# Mutating an antibody against ferrous iron transport protein A

An aspartate sits in a loop of ferrous iron transport protein A, from an Acholeplasmataceae bacterium, beside strands that mix hydrophobic and charged side chains. Our binder, an antibody Fv, covers both loop and strands. Every gain, loss and tie described here is a computed estimate rather than a measurement, and so is every structure.

Target sequence: MRRIVLPKDKKVEDCFYIENDKVITLNNLKKNQIAKVLKIDIPSSTLRRRLLDMGLTKNTEVMVVNVAPFGSPITIKLRDYQLSVRKKDLENVIVEVIS

Starting design: VH: QVQLQESGPGLVAPSQSLSITCTVSGFSLTSYQVNWVRQPPGKGLEWLGMIASSGNTAYNSALKSRLSISKDNSKSQVFLKMNSLHTDDTARYYCARVEGFYIAYWGQGTTVTVSS VL: DIVLTQSPASLSASVGETVTITCRASGNVKNLLAWYQQKQGKSPQLLVYYISKLADGVPSRFSGSGSGTQYSLKINSLQPDDFGSYYCQHTDPPSTFGGGTKLEIK

Folding the sequences together gives this model.
């Protein structure tokens, strides 16, 4: 029997749409992993606008190329450039792991 | 629908310059990277360079001194220029669109023959 | 620049056989390795990206694998439509292609 993990903020009928370990936050993406941005769920409009302006838009593929000592900042590759971003600023960027 | 089409001179004399235009449709050059790749007759694929959505470029290290890639976003055109041609530059030249971090869409290519 | 060495350079096989084409990298390609198929007289087409992900419409008898500096494309149950040339690519600029493998079906 397969176990269904119900996210705390989701209704029961929503649980059929959730992949268990493929949907994570970008701050938890491991070095050399590649993921696709699903959405930015950030309360702050200033931070959200900055991340979108930097190219973290829906369906953008991102790769972690380096994690600094102590875990932050994280260097991500997207589109045709790299960005160093604080780990905490990525905690509400929802991504689907591709590889 | 994503399309790329190359247009070039066909026949060029040695020591002259090559100019090829890639016309794209179905996407914006402000959102996608384009690569140039060539293939000599009967031989393999050779990456020439790229132009990013930002306009930044990168080139094959062995050819960098002879190559220039530029674009006009408003015309949906990418340009390849290669100087100081010799017969080894005879090839089919492709432009291609990158998806994520890989080439997903190829043009049909255009053949350039360098001959005296 | 990373050098990709493909082997074999050419290969003949019968319909229904399983073949493996290899790509050895001179350095770390991370996950940025793709495979392309090119049929005679046509543009290349994407088969595999990120080492092992199949492009849309590619039959499941194709598979990519590898890690470190060694990568493979495997074709199970070879079909007549599979003949042509195969190329690996390190996709991070400055990018490189392997030398290619010509697959002839007997």
């Amino acid at each position: 029997m397969r176990r269904i993990v119900l996210p705390k903020d989701k209704k029961v009928e929503d649980c059929f749409y959730i992949e268990n370990d493929k949907v994570i936050t970008l701050n938890n993406l491991k070095k050399n992993q590649i993921a696709k941005v699903l959405k930015i769920d950030i309360p702050s409009s200033t931070l959200r606008r900055r991340l979108l302006d930097m190219g973290l838009t829906k369906n953008t593929e991102v790769m972690v190329v380096n994690v600094a000592p102590f875990g932050s900042p994280i260097t991500i590759k997207l589109r045709d450039y790299q960005l160093s971003v604080r780990k905490k600023d990525l905690e509400n960027v929802i991504v689907e792991v591709i590889s | 629908q994503v399309q790329l089409q190359e247009s070039g001179p066909g026949l060029v004399a040695p020591s002259q310059s090559l100019s090829i235009t890639c016309t794209v449709s179905g996407f914006s050059l402000t959102s996608y990277q384009v690569n140039w790749v060539r293939q000599p007759p009967g031989k393999g694929l050779e990456w020439l360079g790229m132009i990013a959505s930002s306009g930044n470029t990168a080139y094959n290290s062995a050819l960098k001194s002879r190559l220039s890639i530029s674009k006009d976003n408003s015309k949906s055109q990418v340009f390849l220029k290669m100087n100081s041609l010799h017969t080894d530059d005879t090839a089919r030249y492709y432009c291609a669109r990158v998806e994520g971090f890989y080439i997903a869409y190829w043009g049909q290519g255009t053949t350039v023959t360098v001959s005296s | 620049d990373i050098v990709l060495t493909q082997s074999p350079a050419s290969l003949s096989a019968s319909v229904g056989e399983t073949v493996t084409i290899t790509c050895r990298a001179s350095g770390n390609v991370k996950n940025l390795l793709a495979w392309y198929q090119q049929k005679q007289g046509k543009s290349p087409q994407l088969l595999v990206y990120y080492i092992s992900k199949l492009a849309d419409g590619v039959p499941s008898r194709f598979s990519g694998s590898g890690s470190g500096t060694q990568y493979s494309l495997k074709i199970n149950s070879l079909q007549p439509d599979d003949f042509g040339s195969y190329y690996c690519q390190h996709t991070d600029p400055p990018s490189t292609f392997g030398g290619g493998t010509k697959l002839e079906i007997k």

Numbering runs sequentially along each chain. Binder residues are marked heavy or light, and all others belong to the target. Each mutant is made from, and compared with, the template: the best design so far.

## Light Lys53Glu

Light Lys53, in CDR-L2, rests against target Ile98 and hydrogen-bonds to its backbone. Does a glutamate mutant hold the target more tightly?

Seemingly not; its predicted grip loosens sharply. No reliable binding pose emerges, so contacts cannot explain the loss, though glutamate's side chain cannot donate that hydrogen bond.

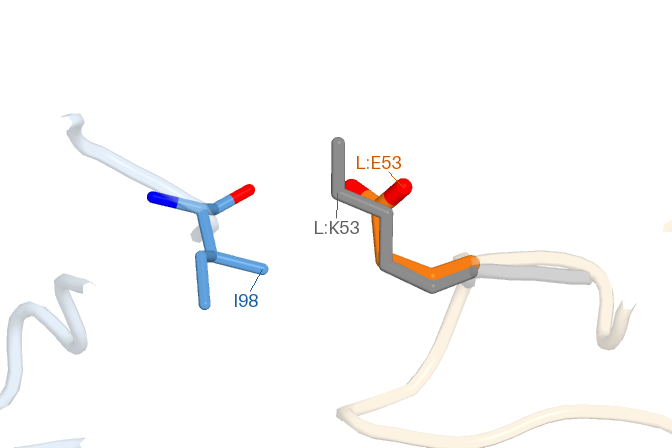
Light Lys53Glu is overlaid on the template's pose near Ile98, with the old side chain gray, the new one orange and the target blue. Only one of the repeated predictions is pictured each time, with dashes for its possible hydrogen bonds; the text goes by what most predictions agree on, which may be fewer bonds.

## Light Tyr50Leu

Light Tyr50, also in CDR-L2, lies against Ile34, Glu61 and Ile98 and hydrogen-bonds to Glu61. Is the leucine mutant a stronger binder?

No, it is predicted to be far weaker. Its placement is uncertain, but losing both the flat ring and the hydroxyl is a plausible cause.

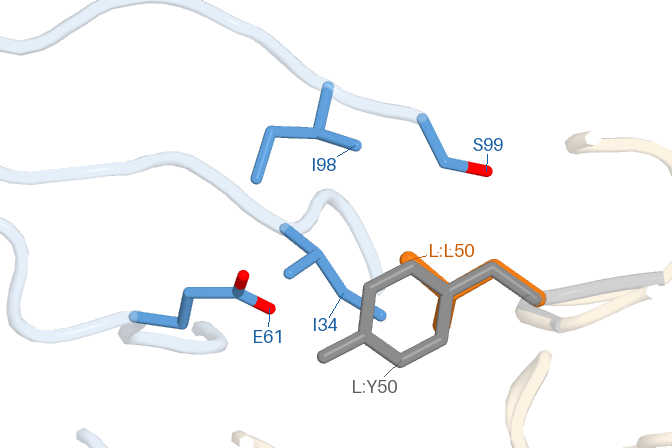
Light Tyr50Leu is overlaid on the template's pose near Ile34, Glu61 and Ile98.

## Heavy Ala52Gly/Tyr102His

Heavy Ala52 in CDR-H2 sits against the loop aspartate, Asp80, while heavy Tyr102 in CDR-H3 grazes Glu61. Is this double mutant worse at binding than the template?

No, it is computed to be better, and both mutations carry forward. The glycine only brushes Asp80, and the histidine makes no lasting contact. New hydrogen bonds join heavy Asn56 to the Asp80 backbone and light Asn31 to Ser99. Removing a methyl may let CDR-H2 settle closer, but neither mutation is tested alone.

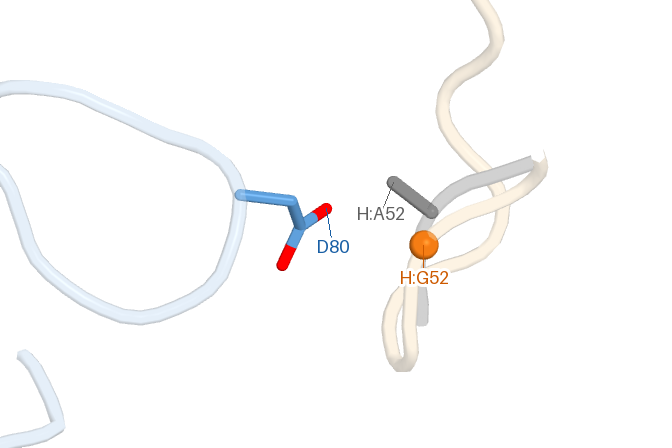
Heavy Ala52Gly is shown beside Asp80.

## Light Asp92Gly

Light Asp92 in CDR-L3 forms a salt bridge with Lys77. Does glycine here favor or disfavor complex formation?

The prediction disfavors it. Glycine's backbone hydrogen-bonds to Lys77, probably a poor substitute for paired charges.

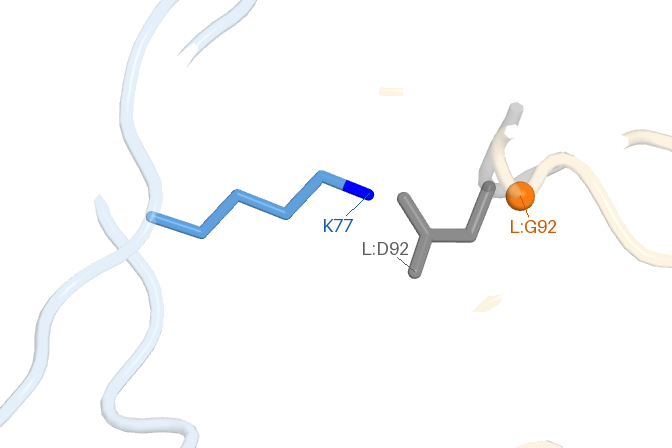
Light Asp92Gly is shown beside Lys77.

## Light Tyr50His

Light Tyr50 now touches Ser99 as well as Ile34, Glu61 and Ile98. What does histidine here do to binding?

Modelled binding weakens. Histidine keeps the Glu61 hydrogen bond and touches both isoleucines, but heavy Ser53 and heavy Ser54 lose bonds to Asp80, as does light Asn31 to Ser99. The smaller ring may shift how the whole antibody sits.

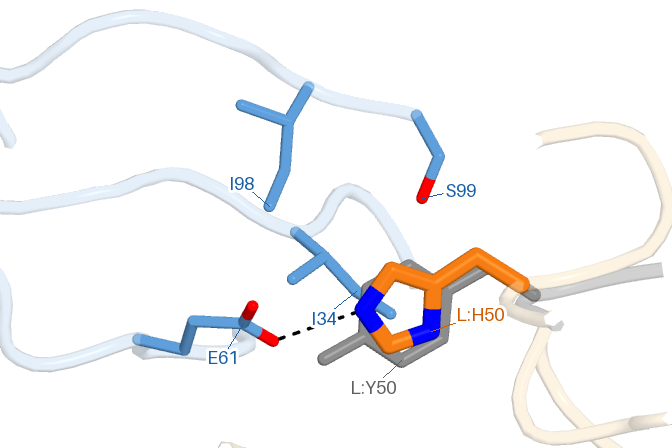
Light Tyr50His is shown with Ile34, Glu61, Ile98 and Ser99.

## Light Tyr50Gly

Glycine removes the light Tyr50 side chain that spans those four target residues. Does this mutant hold on more tightly?

Seemingly not; its computed grip is far looser. The glycine backbone bonds to Ser99 and light Tyr49 meets Ile98, but heavy Ser54, light Asn31 and light Lys53 each lose a hydrogen bond. Tyrosine's combination of size and polarity appears hard to replace.

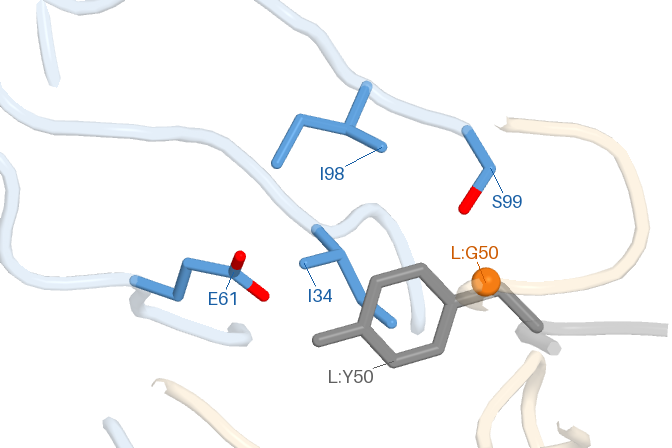
Light Tyr50Gly is shown with Ile34, Glu61, Ile98 and Ser99.

## Heavy Asn56Trp/Phe101Pro

Heavy Asn56 bonds to the Asp80 backbone, and heavy Phe101 in CDR-H3 nestles among Ile34, Glu61, Val62, Met63, Lys77 and Leu78. Is this double mutant a stronger binder?

No, it is predicted to be much weaker, with no dependable pose. Proline probably cannot fill the ring's space, though the bulky tryptophan could also be responsible.

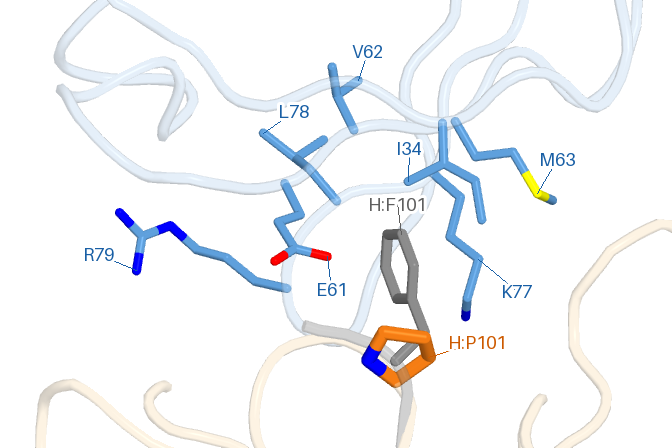
Heavy Phe101Pro is overlaid on the template's pose near Ile34, Glu61, Met63 and Lys77.

## Light Lys30Arg/Leu32Asp

In CDR-L1, light Lys30 touches target Asn32, and light Leu32 touches Met63. Does this double mutant bind worse than the template?

Yes, it is expected to. Arginine reaches Asn32, Met63 and Val65, and aspartate forms a salt bridge with Lys77, but heavy Ser54 loses a bond to Asp80. Trading leucine's hydrophobic contact for a charge may cost more than it returns, although the two mutations' effects cannot be separated.

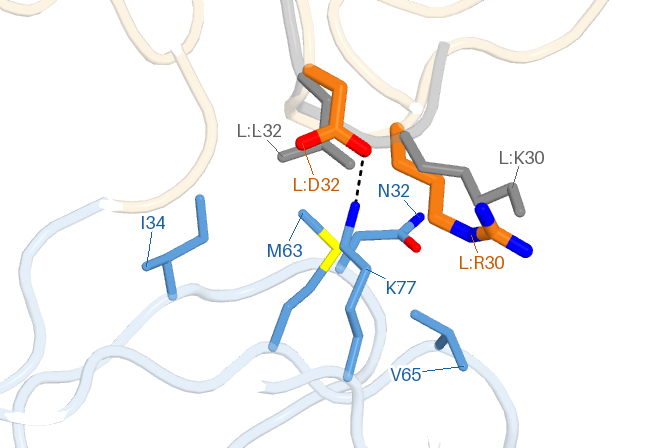
Light Lys30Arg/Leu32Asp is shown with Asn32, Met63, Val65 and Lys77.

## Heavy Gly52Tyr

Heavy Gly52 makes only glancing contact with Asp80. Is complex formation favored or disfavored by tyrosine?

It is strongly disfavored in the prediction. Tyrosine presses on Asp80, and hydrogen bonds appear elsewhere, including one from heavy Gln33 to the Arg79 backbone. However, heavy Asn56 loses its bond to the Asp80 backbone, suggesting that the ring crowds the loop.

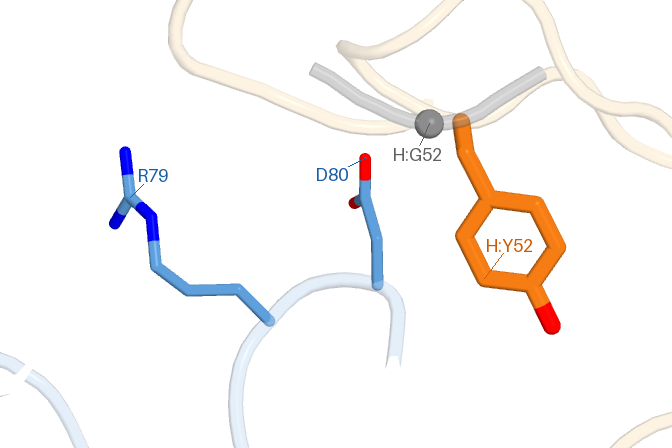
Heavy Gly52Tyr is shown beside Arg79 and Asp80.

## Heavy Gly52Ser

Serine is a much smaller addition where heavy Gly52 skims Asp80. What is its consequence for binding?

Predicted binding becomes weaker. Serine touches and hydrogen-bonds to Asp80, and the light Tyr50 backbone bonds to Ser99, yet heavy Asn56 again loses its bond. Even a small side chain seems to displace a more useful interaction.

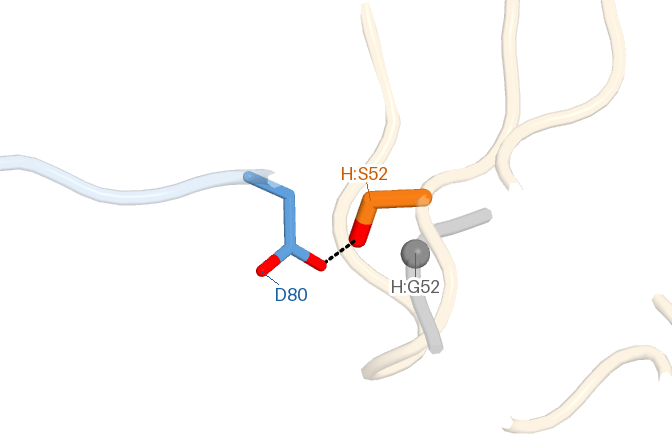
Heavy Gly52Ser is shown beside Asp80.

## Heavy Gln33Glu

Heavy Gln33 in CDR-H1 just reaches Arg79 and Asp80. Does the glutamate mutant hold the target more tightly?

Seemingly yes; its predicted grip improves, and it becomes the template. Glutamate's own contacts remain marginal, while the heavy Ser54 backbone gains a bond to Asp80. Attraction to Arg79 is possible, but Asp80 is nearby too, and the contacts offer no clear explanation.

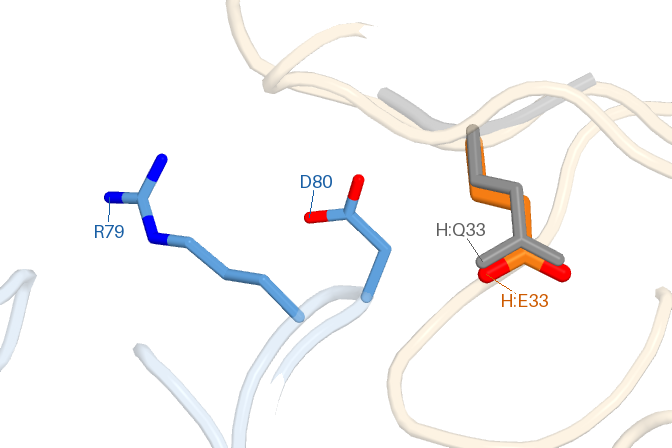
Heavy Gln33Glu is shown beside Arg79 and Asp80.

## Heavy Ser54Lys

Heavy Ser54 in CDR-H2 bonds to Asp80 through both backbone and hydroxyl. Is the lysine mutant a stronger binder?

No, it is predicted to bind about as well, so serine stays. Lysine gives up both bonds and leans on Tyr81, while heavy Glu33 meets the like-charged Asp80. The new packing may offset those costs.

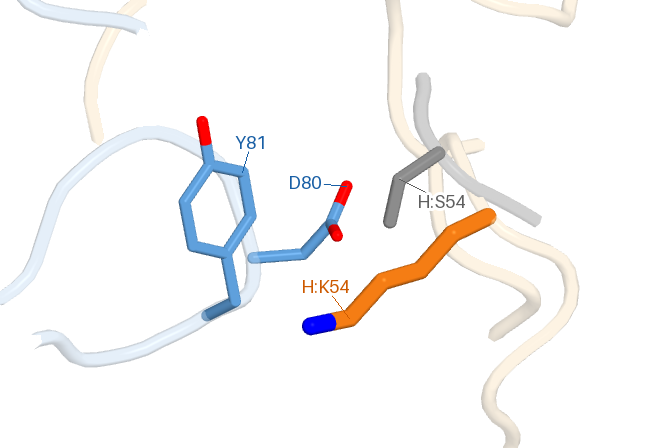
Heavy Ser54Lys is shown beside Asp80 and Tyr81.

## Heavy Gly55Ser/light Asn31His

Heavy Gly55 grazes Asp80, while light Asn31 in CDR-L1 bonds to the backbone of target Asn32 and touches Ile34. Is this double mutant worse at binding than the template?

Yes, it is computed to be far worse. Serine has no stable contact, histidine only skims Asn32, Ile34 and Ser99, and heavy Ser54 loses both Asp80 bonds. Both chains lose anchors, so either mutation could be responsible.

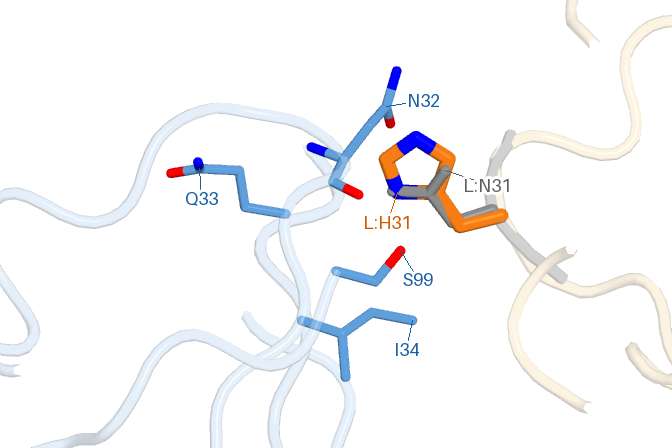
Light Asn31His is shown with target Asn32, Ile34 and Ser99.

## Heavy Glu33Leu/light Tyr50Arg

Heavy Glu33 brushes Arg79 and Asp80, while light Tyr50 covers Ile34, Ile98 and Ser99 and bonds to Glu61. Do these mutations favor or disfavor the complex?

They are predicted to disfavor it heavily, and no trustworthy pose emerges. That fits the earlier tyrosine replacements, though leucine's share is unknown.

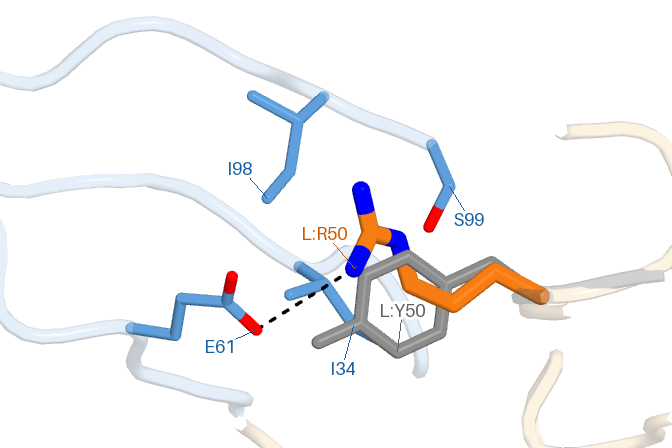
Light Tyr50Arg is shown with Ile34, Glu61, Ile98 and Ser99.

## Heavy Asn56Asp

Heavy Asn56 now rests against Asp80, bonding to it through both backbone and side chain. What does aspartate here do to binding?

Modelled binding weakens. The bonds vanish, leaving two negative charges close together. Since the side chains are nearly the same shape, repulsion and the missing amide donor are the likely causes.

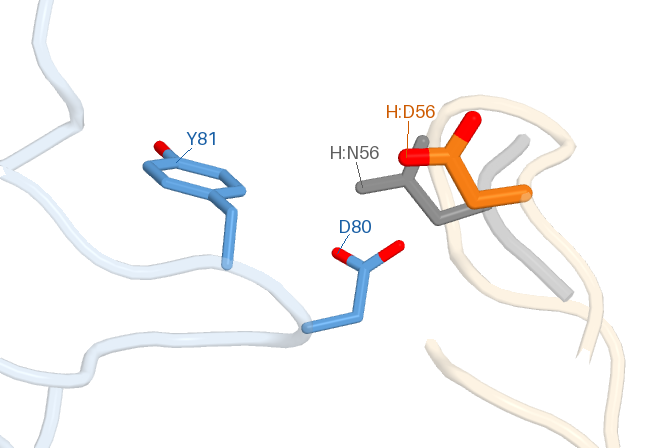
Heavy Asn56Asp is shown beside Asp80 and Tyr81.

## Heavy Glu33Asn

Heavy Glu33 still scarcely reaches Arg79 and Asp80. Does the asparagine mutant hold on more tightly?

Seemingly yes; its computed grip tightens, making it the template. Asparagine lies against both residues and bonds to the Arg79 backbone. The heavy Gly55 backbone gains a bond to Asp80, although heavy Glu99 ends up near the like-charged Glu61. A short, neutral amide apparently fits better than the longer glutamine or glutamate.

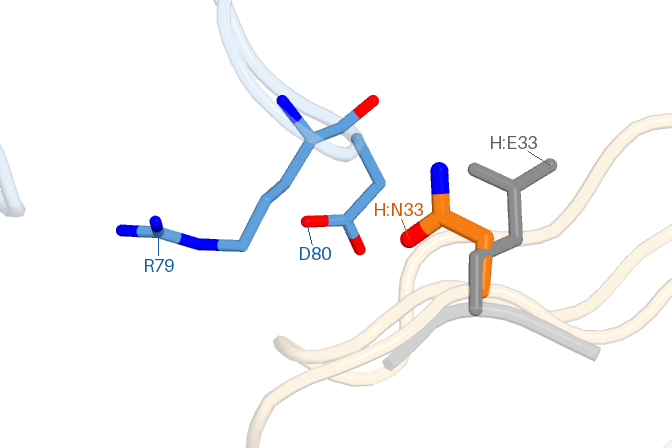
Heavy Glu33Asn is shown beside Arg79 and Asp80.

## Heavy Gly52Glu/Gly55Val

Heavy Gly52 grazes Asp80, and the heavy Gly55 backbone bonds to it. Is this double mutant a stronger binder?

No, it is predicted to be far weaker. Glutamate pushes its negative charge against Asp80, valine makes no steady contact, and heavy Asn33 and heavy Asn56 lose their hydrogen bonds. Repulsion, crowding and reduced loop flexibility could all contribute.

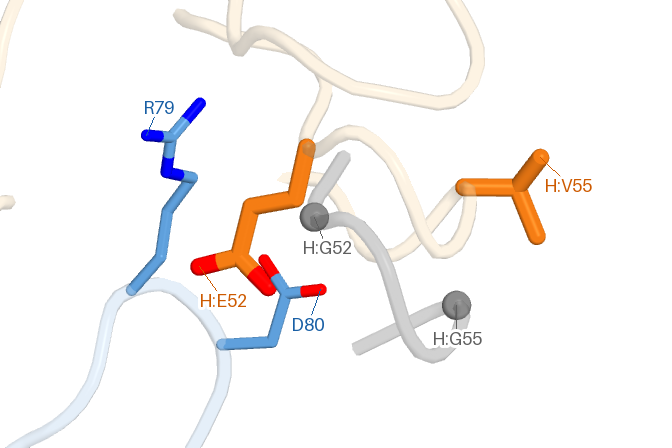
Heavy Gly52Glu/Gly55Val is shown beside Arg79 and Asp80.

## What this target wants

The best design overall carries heavy Gln33Asn/Ala52Gly/Tyr102His. It is predicted to bind far better than the start, with a confidently modelled interface.

Final design: VH: QVQLQESGPGLVAPSQSLSITCTVSGFSLTSYNVNWVRQPPGKGLEWLGMIGSSGNTAYNSALKSRLSISKDNSKSQVFLKMNSLHTDDTARYYCARVEGFHIAYWGQGTTVTVSS VL: DIVLTQSPASLSASVGETVTITCRASGNVKNLLAWYQQKQGKSPQLLVYYISKLADGVPSRFSGSGSGTQYSLKINSLQPDDFGSYYCQHTDPPSTFGGGTKLEIK

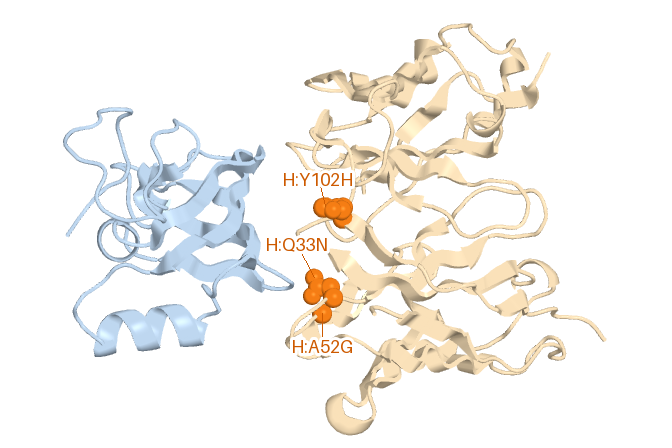
The final complex shows the target in pale blue, the binder in pale orange and the changed side chains as orange spheres.

Around target Asp80, the predictions favor a cradle of neutral hydrogen-bond donors: heavy Ser53, heavy Ser54, the heavy Gly55 backbone and heavy Asn56. Heavy Gly52 appears to leave room for it, and heavy Asn33 holds the neighboring Arg79 backbone. Heavy position 54 tolerates lysine, but avoid a side chain at heavy 52 or an acid at heavy 56.

On the strands, they favor tyrosine at light 50, pairing a broad ring with a hydroxyl for Glu61, and an acid at light 92 for Lys77. Hydrophobic heavy Phe101 and light Leu32, along with the amide of light Asn31, also look worth keeping, though each is changed only alongside another mutation. Avoid glutamate at light 53, even though the final contacts do not explain why. Above all, the predictions favor keeping this network intact over adding contacts that disturb it.